Researcher: The target is the bacterial ribonuclease P protein component: MSGFTFTKEERLCHRKDISTLFREGKSVFTPGYSAKFLISSKPQTYPARVLFSVPKRNFKRAVDRNRIKRLLREAYRCNKTEIYEFLNQKGITLHIGIVYSGRSIPSYGLADEKISLILHQIKKEIKKQNISGSEHFGSNGE

The starting nanobody, numbered sequentially along its chain, is: EVQLVESGGGLVQAGGSLRLSCVASGITGGLDIMAWYRQPPGNERDWVATISRDSTIYADSVKGRFTVSRDNAKNTLYLQMNSLEPEDTATYYCWDWYRRIWGQGTLVTVSS

Modelled complex:
């Protein structure tokens, strides 16, 4: 039976790509979380690469930041399927950065709900802007 | 000139199998990230699968029934379709992500 996966190919890790995302990406917000997303011109197997950030100013201990990042990655892994299908259908590839700005370690249930909401908001923003696969499909379909 | 040509489509009964081919001609540097899409009659083109040198991903609707492979010496992409269902009826296209070109398509009809 297939289960949820999250591989290194789904991680956004190149410094130039991260810098470009935060400089040029579009923003989506929900309480305790902010996200940036940017359409990537680079072909990639998975339709999204994501990073998770937990600011040192809110959590001084690395162990706490790493625990929060693990919770967020687990929530993403369990909620990504719908947006991945949408992105593949549209021929869109994304870079995504999710920043946790809350003041306490979230429960998994809260992290799950908020990540799901962030991903739905990104999908809505792409639909609202009428972004199509023309940038990737080279359709001459205008 | 670079071209992608699909073949192997036809009429098959539900539960049957077909193997599609996509031959790339006029290319230099070989195949890299490739994909299969399909267009059911009267509907939008749907994503089926994407393959790179390192990984392959499938749409949920075909996972476990379809397998993508490639023969790099022949610059050929394959789609093995098993346990076909009437909902798999579509024109199947290959797509080259780097060169941003489509093949002409091959029709698969699955009868019940």
């Amino acid at each position: 039976m297939s289960g949820f996966t999250f591989t290194k190919e789904e991680r956004l890790c190149h410094r130039k790509d991260i810098s470009t995302l935060f400089r040029e990406g579009k923003s989506v917000f929900t309480p305790g979380y902010s996200a940036k997303f940017l359409i990537s011109s680079k072909p990639q197997t998975y339709p999204a690469r994501v990073l998770f950030s937990v600011p040192k100013r809110n959590f001084k201990r690395a162990v706490d930041r790493n625990r929060i990042k693990r919770l967020l990655r687990e929530a993403y892994r369990c909620n990504k399927t719908e947006i991945y299908e949408f992105l593949n259908q549209k021929g869109i590839t994304l870079h995504i950065g999710i920043v946790y700005s809350g003041r306490s370690i979230p429960s998994y249930g809260l992290a799950d709900e908020k990540i799901s909401l962030i991903l739905h908001q990104i999908k809505k923003e792409i639909k609202k802007q009428n972004i199509s696969g023309s940038e990737h499909f080279g359709s001459n379909g205008e | 000139e670079v071209q992608l040509v699909e073949s192997g489509g036809g009429l098959v009964q539900a539960g049957g199998s077909l193997r599609l081919s996509c031959v790339a001609s006029g290319i230099t540097g070989g195949l890299d990230i490739m994909a299969w899409y399909r267009q059911p009659p009267g509907n939008e083109r749907d994503w089926v699968a994407t393959i790179s040198r390192d990984s392959t991903i499938y749409a949920d609707s075909v996972k476990g029934r379809f397998t993508v492979s490639r023969d790099n010496a022949k610059n050929t992409l394959y789609l093995q379709m098993n346990s076909l269902e009437p909902e798999d009826t579509a024109t199947y296209y290959c797509w080259d992500w780097y060169r941003r070109i489509w093949g002409q398509g091959t029709l698969v009809t699955v009868s019940s």

Modeller: All structures and effects on binding here are computed predictions, not measurements.

Researcher: What would you anticipate from Ser55→Thr with Trp97→Asn in the binder?

Modeller: A large predicted decline, with no reliable pose. In the starting design, Ser55 in CDR2 hydrogen-bonds to the target's Glu9, and Trp97 in CDR3 rests against its Pro43 and Gly91. Losing that broad ring may be costly, but the two changes cannot be separated.

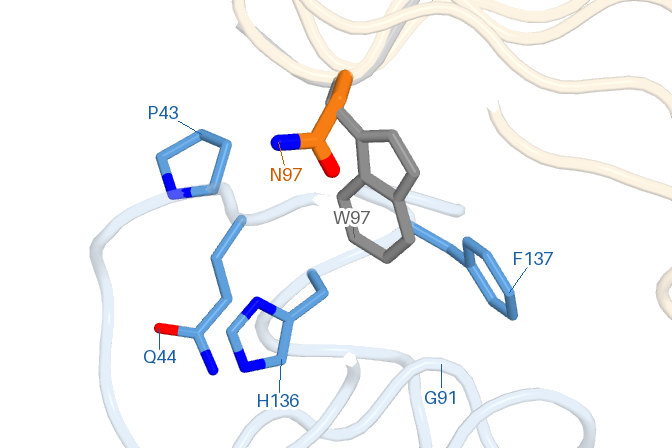
Trp97→Asn overlaid on the earlier pose near Pro43 and Gly91, with the old side chain gray, the new orange and target residues blue. Only one of the repeated predictions is pictured each time, with dashes for its possible hydrogen bonds; the text follows the consensus of the predictions, so the two can differ.

Researcher: How would you characterise Ile57→Arg?

Modeller: Very unfavourable for predicted binding. Ile57 in CDR2 lies against the target's Thr45 and Tyr46, and with arginine the complex becomes uncertain. A long, charged side chain probably suits that patch poorly.

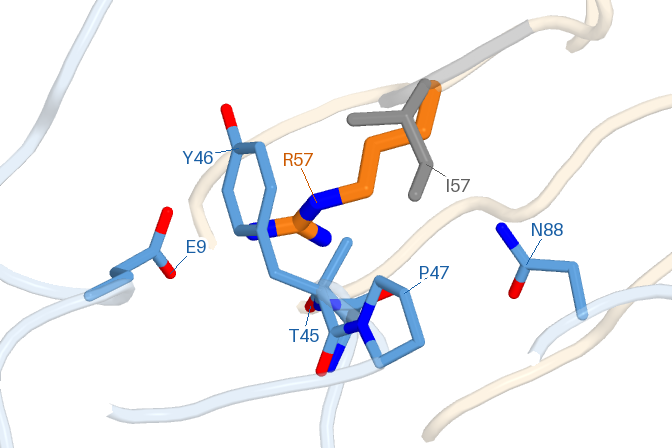
Ile57→Arg overlaid on the earlier pose beside Thr45 and Tyr46.

Researcher: Is Ile57→Met enhancing, neutral or detrimental?

Modeller: Neutral for predicted affinity, so the incumbent stays. Methionine keeps the target's Tyr46 and trades Thr45 for Pro47 and Tyr84, while the binder's Ser55 and Asp60 gain packing. A flexible nonpolar chain seems an adequate substitute.

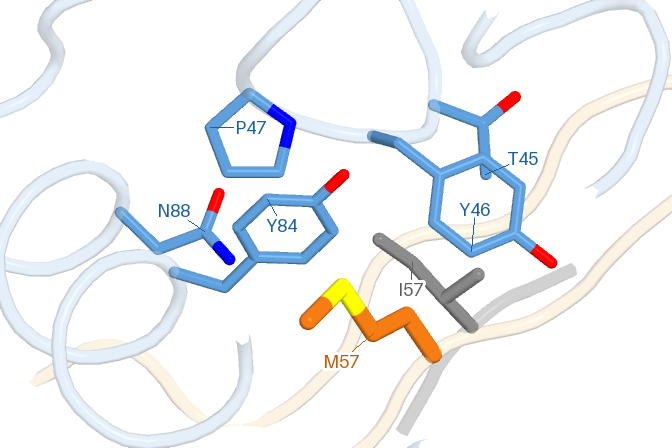
Ile57→Met with the target's Tyr46, Pro47 and Tyr84.

Researcher: Does Ser55→Arg with Ile57→Gln strengthen or weaken binding?

Modeller: It is predicted to weaken it greatly, leaving no dependable arrangement. Arginine could in principle pair with the target's Glu9, but this mutant replaces both a compact hydrogen-bonding residue and the nonpolar contact with Tyr46. Either could be responsible.

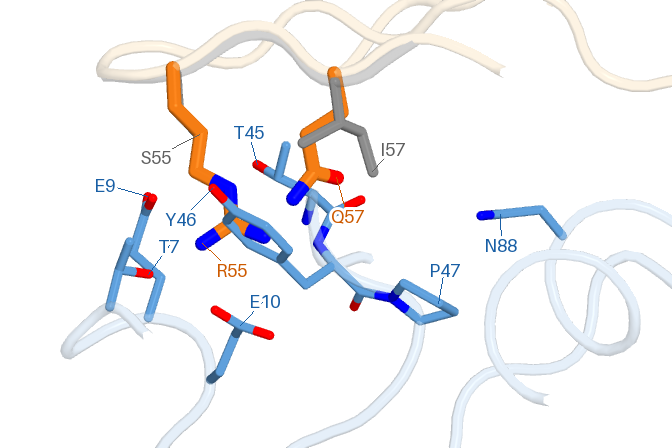
Ser55→Arg and Ile57→Gln overlaid on the earlier pose near Glu9, Thr45 and Tyr46.

Researcher: What would you expect from Ser55→Tyr?

Modeller: A steep decline in predicted binding, without a trustworthy pose. Tyrosine retains a hydroxyl but carries it on a large ring, probably too far out to reproduce serine's bond to the target's Glu9.

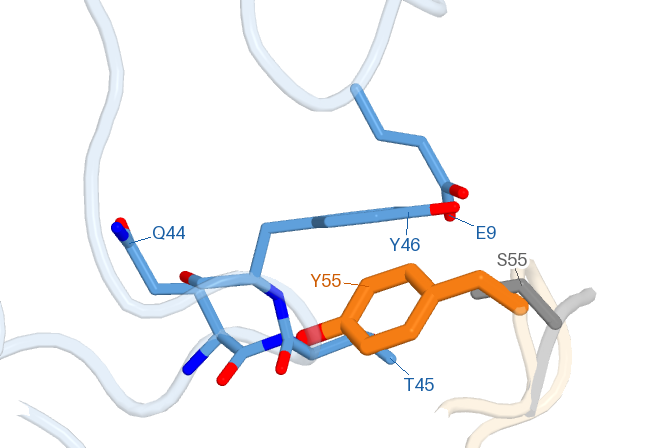
Ser55→Tyr overlaid on the earlier pose near Glu9 and Thr45.

Researcher: Describe the effect of Trp95→Glu.

Modeller: Strongly unfavourable: predicted binding suffers, and the binder cannot be placed confidently. Trp95 in CDR3 sits against the target's His136 and Phe137. A small, charged carboxylate is presumably a poor partner for those rings.

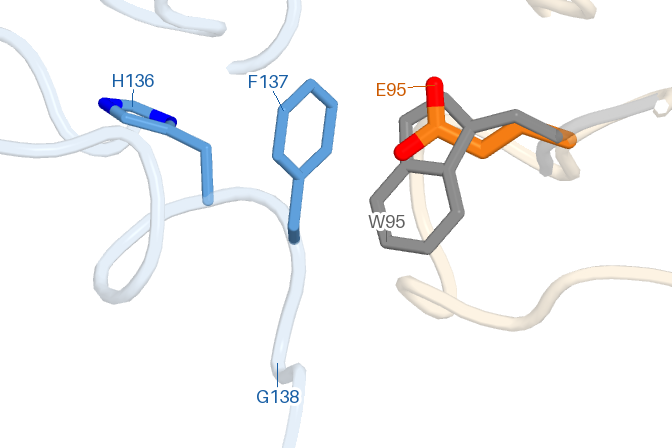
Trp95→Glu overlaid on the earlier pose beside His136 and Phe137.

Researcher: How do you classify Asp54→Tyr together with Trp95→Glu?

Modeller: Highly detrimental to predicted affinity, again with an uncertain pose. Tyrosine removes a negative CDR2 charge near the target's Glu9, but Trp95→Glu is damaging alone, so this says little about position 54.

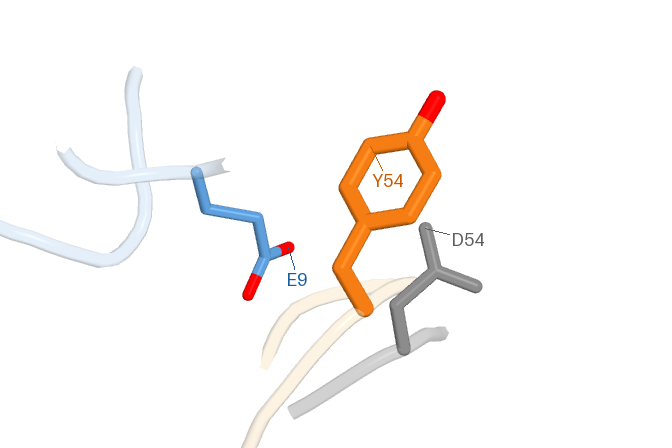
Asp54→Tyr overlaid on the earlier pose near Glu9.

Researcher: Would Arg100→Pro make binding stronger or weaker?

Modeller: Much weaker, the prediction says, and no clear pose emerges. Arg100 in CDR3 hydrogen-bonds to the backbone of the target's His136. Proline cannot donate that bond and may also distort the loop.

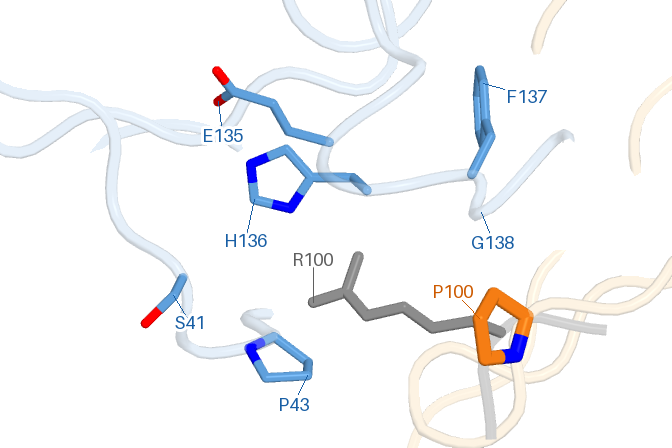
Arg100→Pro overlaid on the earlier pose near Glu135 and His136.

Researcher: What do you anticipate for Ala59→Lys?

Modeller: A large improvement in predicted binding, making this the incumbent. Both side chains at this CDR2 position only graze the target's Glu85. Elsewhere, the binder's Ser55 gains a hydrogen bond to Thr45, and its Asp46 loses one to Gln89. Lysine might offset the repulsion between the binder's Asp60 and Glu85, but the contacts don't explain so large a gain.

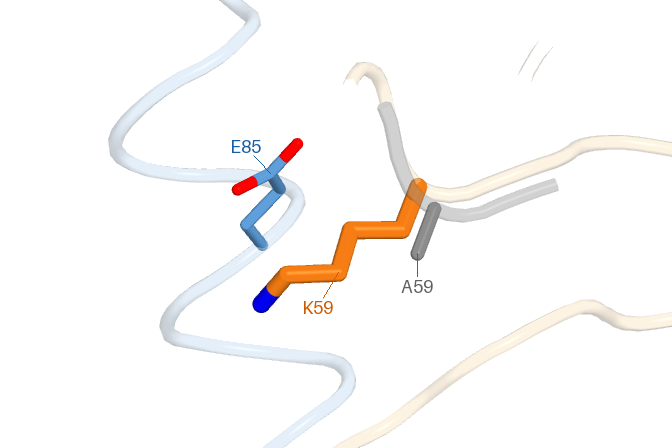
Ala59→Lys beside the target's Glu85.

Researcher: Characterise Ile33→Val with Asp54→Arg.

Modeller: Favourable: predicted binding improves, and both changes join Lys59 in the incumbent. Valine in CDR1 keeps isoleucine's contacts with the target's Pro43 and Gln44. Arg54 only brushes the target's Glu9, but removes a like-charge pairing there. That relief is a plausible cause, though neither change is isolated.

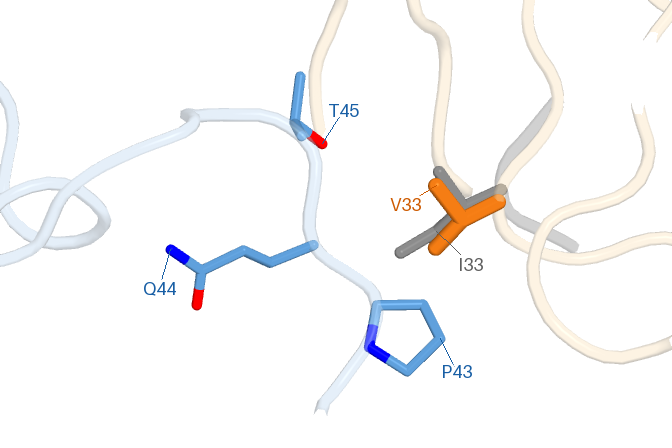
Ile33→Val with the target's Pro43, Gln44 and Thr45.

Researcher: Which class does Ser52→Thr with Tyr98→Arg fall into?

Modeller: Detrimental, with far lower predicted affinity and no secure pose. Ser52 in CDR2 hydrogen-bonds to the target's Thr45, and Tyr98 in CDR3 leans on its Pro43. An extra methyl could crowd the first contact, or losing the ring could undo the second.

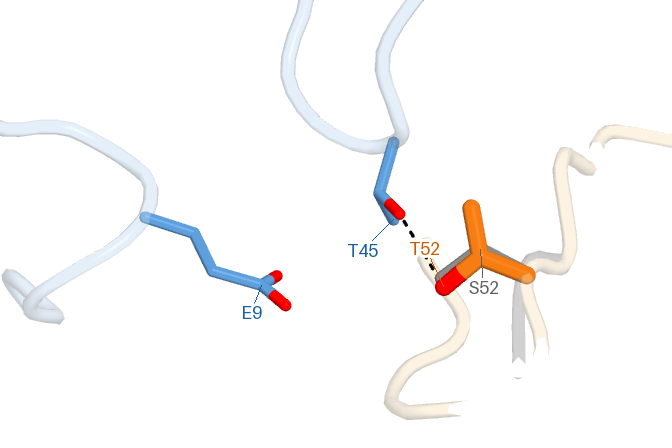
Ser52→Thr near the target's Glu9 and Thr45.

Researcher: Do Ile57→Leu and Arg100→His together strengthen or weaken binding?

Modeller: They are predicted to weaken it sharply, leaving the placement unresolved. Leucine stays nonpolar but alters the shape facing the target's Thr45 and Tyr46. Histidine may be too short to replace Arg100, which now bonds to the target's backbone at both Glu135 and His136. Their shares are unknown.

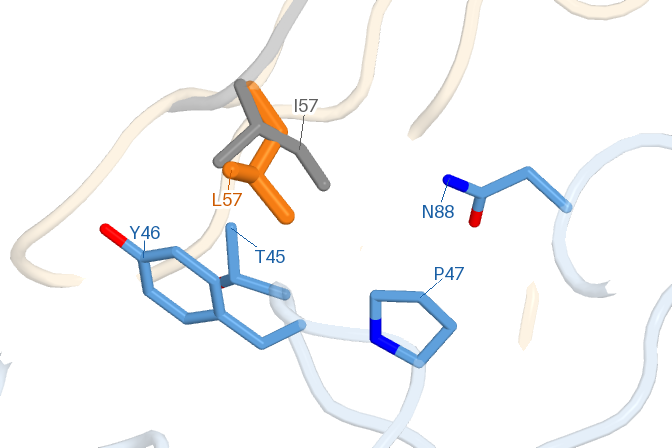
Ile57→Leu overlaid on the earlier pose beside Thr45 and Tyr46.

Researcher: What outcome would you expect from Trp97→Glu?

Modeller: A major predicted decline, with no convincing complex. In the incumbent, Trp97 spans the target's Pro43, Gly91 and Phe137. That largely nonpolar surface likely favours a broad ring and offers a carboxylate little.

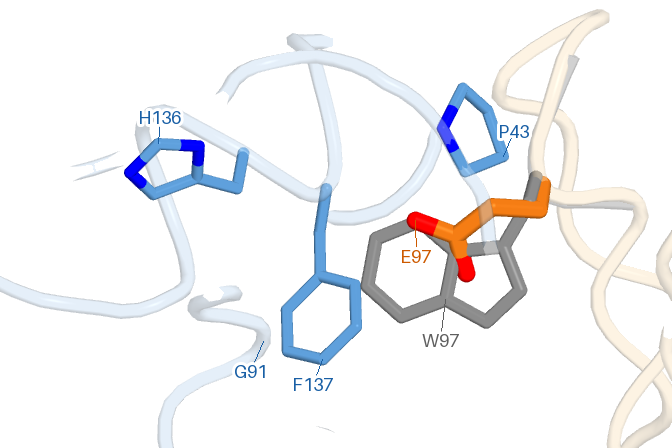
Trp97→Glu overlaid on the earlier pose near Pro43, Gly91 and Phe137.

Researcher: How would you describe Val33→Ile with Trp95→Ile?

Modeller: Very unfavourable for predicted binding. Ile33 restores the original residue and touches the same target pair, Pro43 and Gln44. Ile95 keeps the target's Phe137 but loses His136, while the binder's Trp102 picks up Ser139. The lost tryptophan is the likelier cause, suggesting that hydrophobicity alone is insufficient, though this pairing cannot establish it.

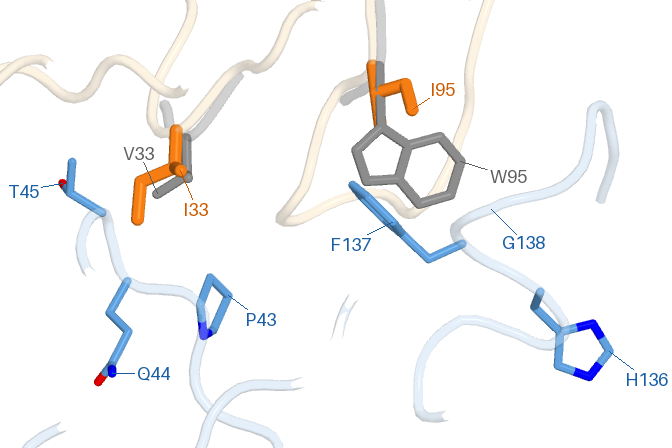
Val33→Ile and Trp95→Ile with the target's Pro43, Gln44, His136 and Phe137.

Researcher: Classify Arg100→Gln.

Modeller: Severely detrimental to predicted affinity, and the pose is doubtful. Glutamine can donate hydrogen bonds, but it is shorter and uncharged, so it may not match arginine's hold on the target's backbone at Glu135 and His136.

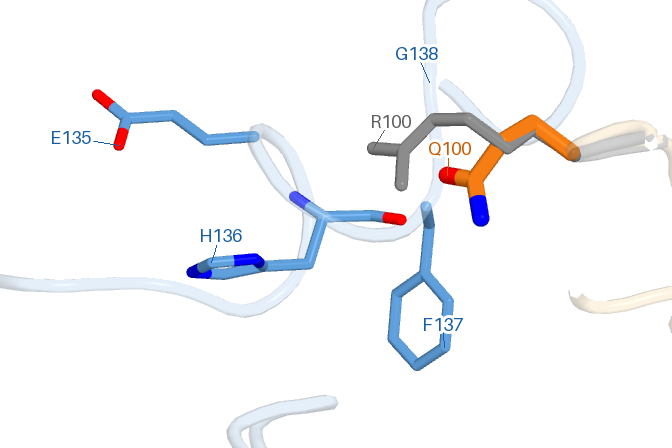
Arg100→Gln overlaid on the earlier pose beside Glu135 and His136.

Researcher: Is binding stronger or weaker with Val33→Asn?

Modeller: It is predicted to be far weaker, with no settled pose. Asparagine is close to valine in size, so its polarity is the likely problem against the target's Pro43 and Gln44.

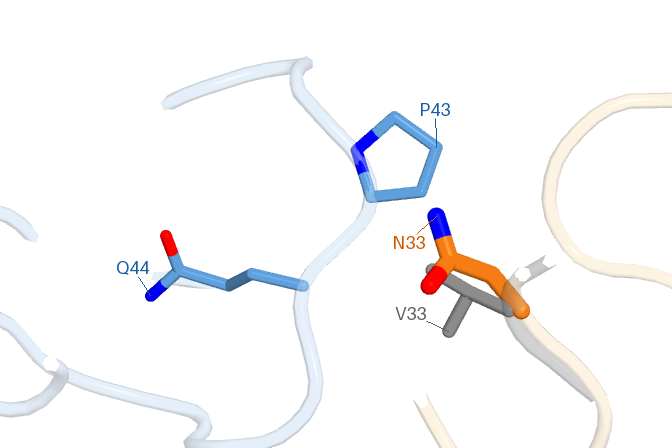
Val33→Asn overlaid on the earlier pose beside Pro43 and Gln44.

Researcher: What would you anticipate from Ser52→Gly?

Modeller: An improvement in predicted binding, so it becomes the incumbent. Glycine hydrogen-bonds to the target's Thr45 through its backbone, and having no side chain may let CDR2 settle more comfortably. Meanwhile the binder's Trp97 loses contact with Phe137 and its Arg100 loses the bond to His136, so contacts alone don't account for the gain.

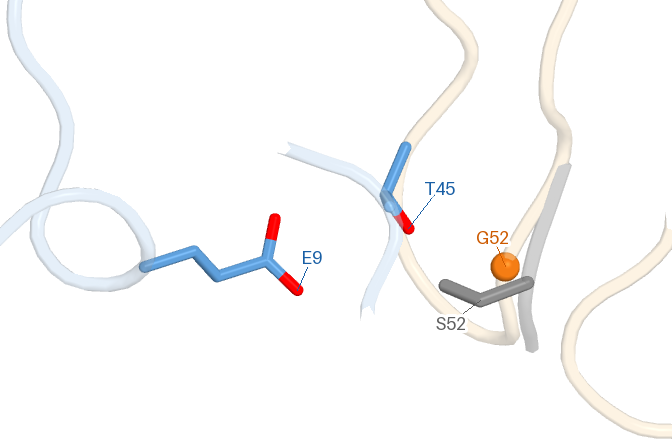
Ser52→Gly near the target's Glu9 and Thr45.

Researcher: Which design is best overall?

Modeller: The one carrying Ile33→Val, Ser52→Gly, Asp54→Arg and Ala59→Lys. It has a confidently modelled interface and is predicted to bind far better than the start: EVQLVESGGGLVQAGGSLRLSCVASGITGGLDVMAWYRQPPGNERDWVATIGRRSTIYKDSVKGRFTVSRDNAKNTLYLQMNSLEPEDTATYYCWDWYRRIWGQGTLVTVSS

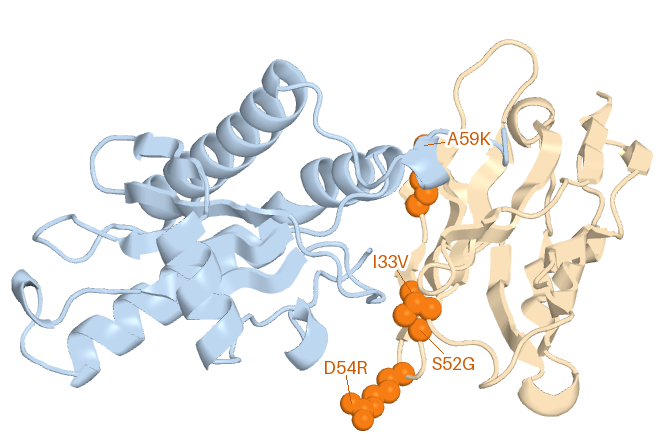
The final complex, with the target pale blue, the binder pale orange and side chains differing from the start as orange spheres.

Researcher: What does this target want from a binder?

Modeller: The predictions favour nonpolar cover for the target's loop from Pro43 to Tyr46: valine or isoleucine at binder position 33, isoleucine or methionine at 57, and the rings of Trp97 and Tyr98, although Tyr98 is never changed alone. Small residues, Gly52 and Ser55, supply hydrogen bonds to the target's Thr45, with Ser55 also reaching Glu9.

The target's His136 and Phe137 favour tryptophan at 95. Arginine is preferred at 100, where it finally bonds to the target's Ser41 backbone. The unvaried framework residues Tyr37, Arg45, Trp47 and Trp102 hold the target's Asn88, Gln89 and C-terminal tail.

Near the target's Glu9 and Glu85, the predictions favour Arg54 and Lys59, though neither forms a salt bridge and Arg54 arrives alongside another change. They disfavour polar or charged replacements at 33, 57, 95 and 97, bulk at 55, and shorter side chains at 100.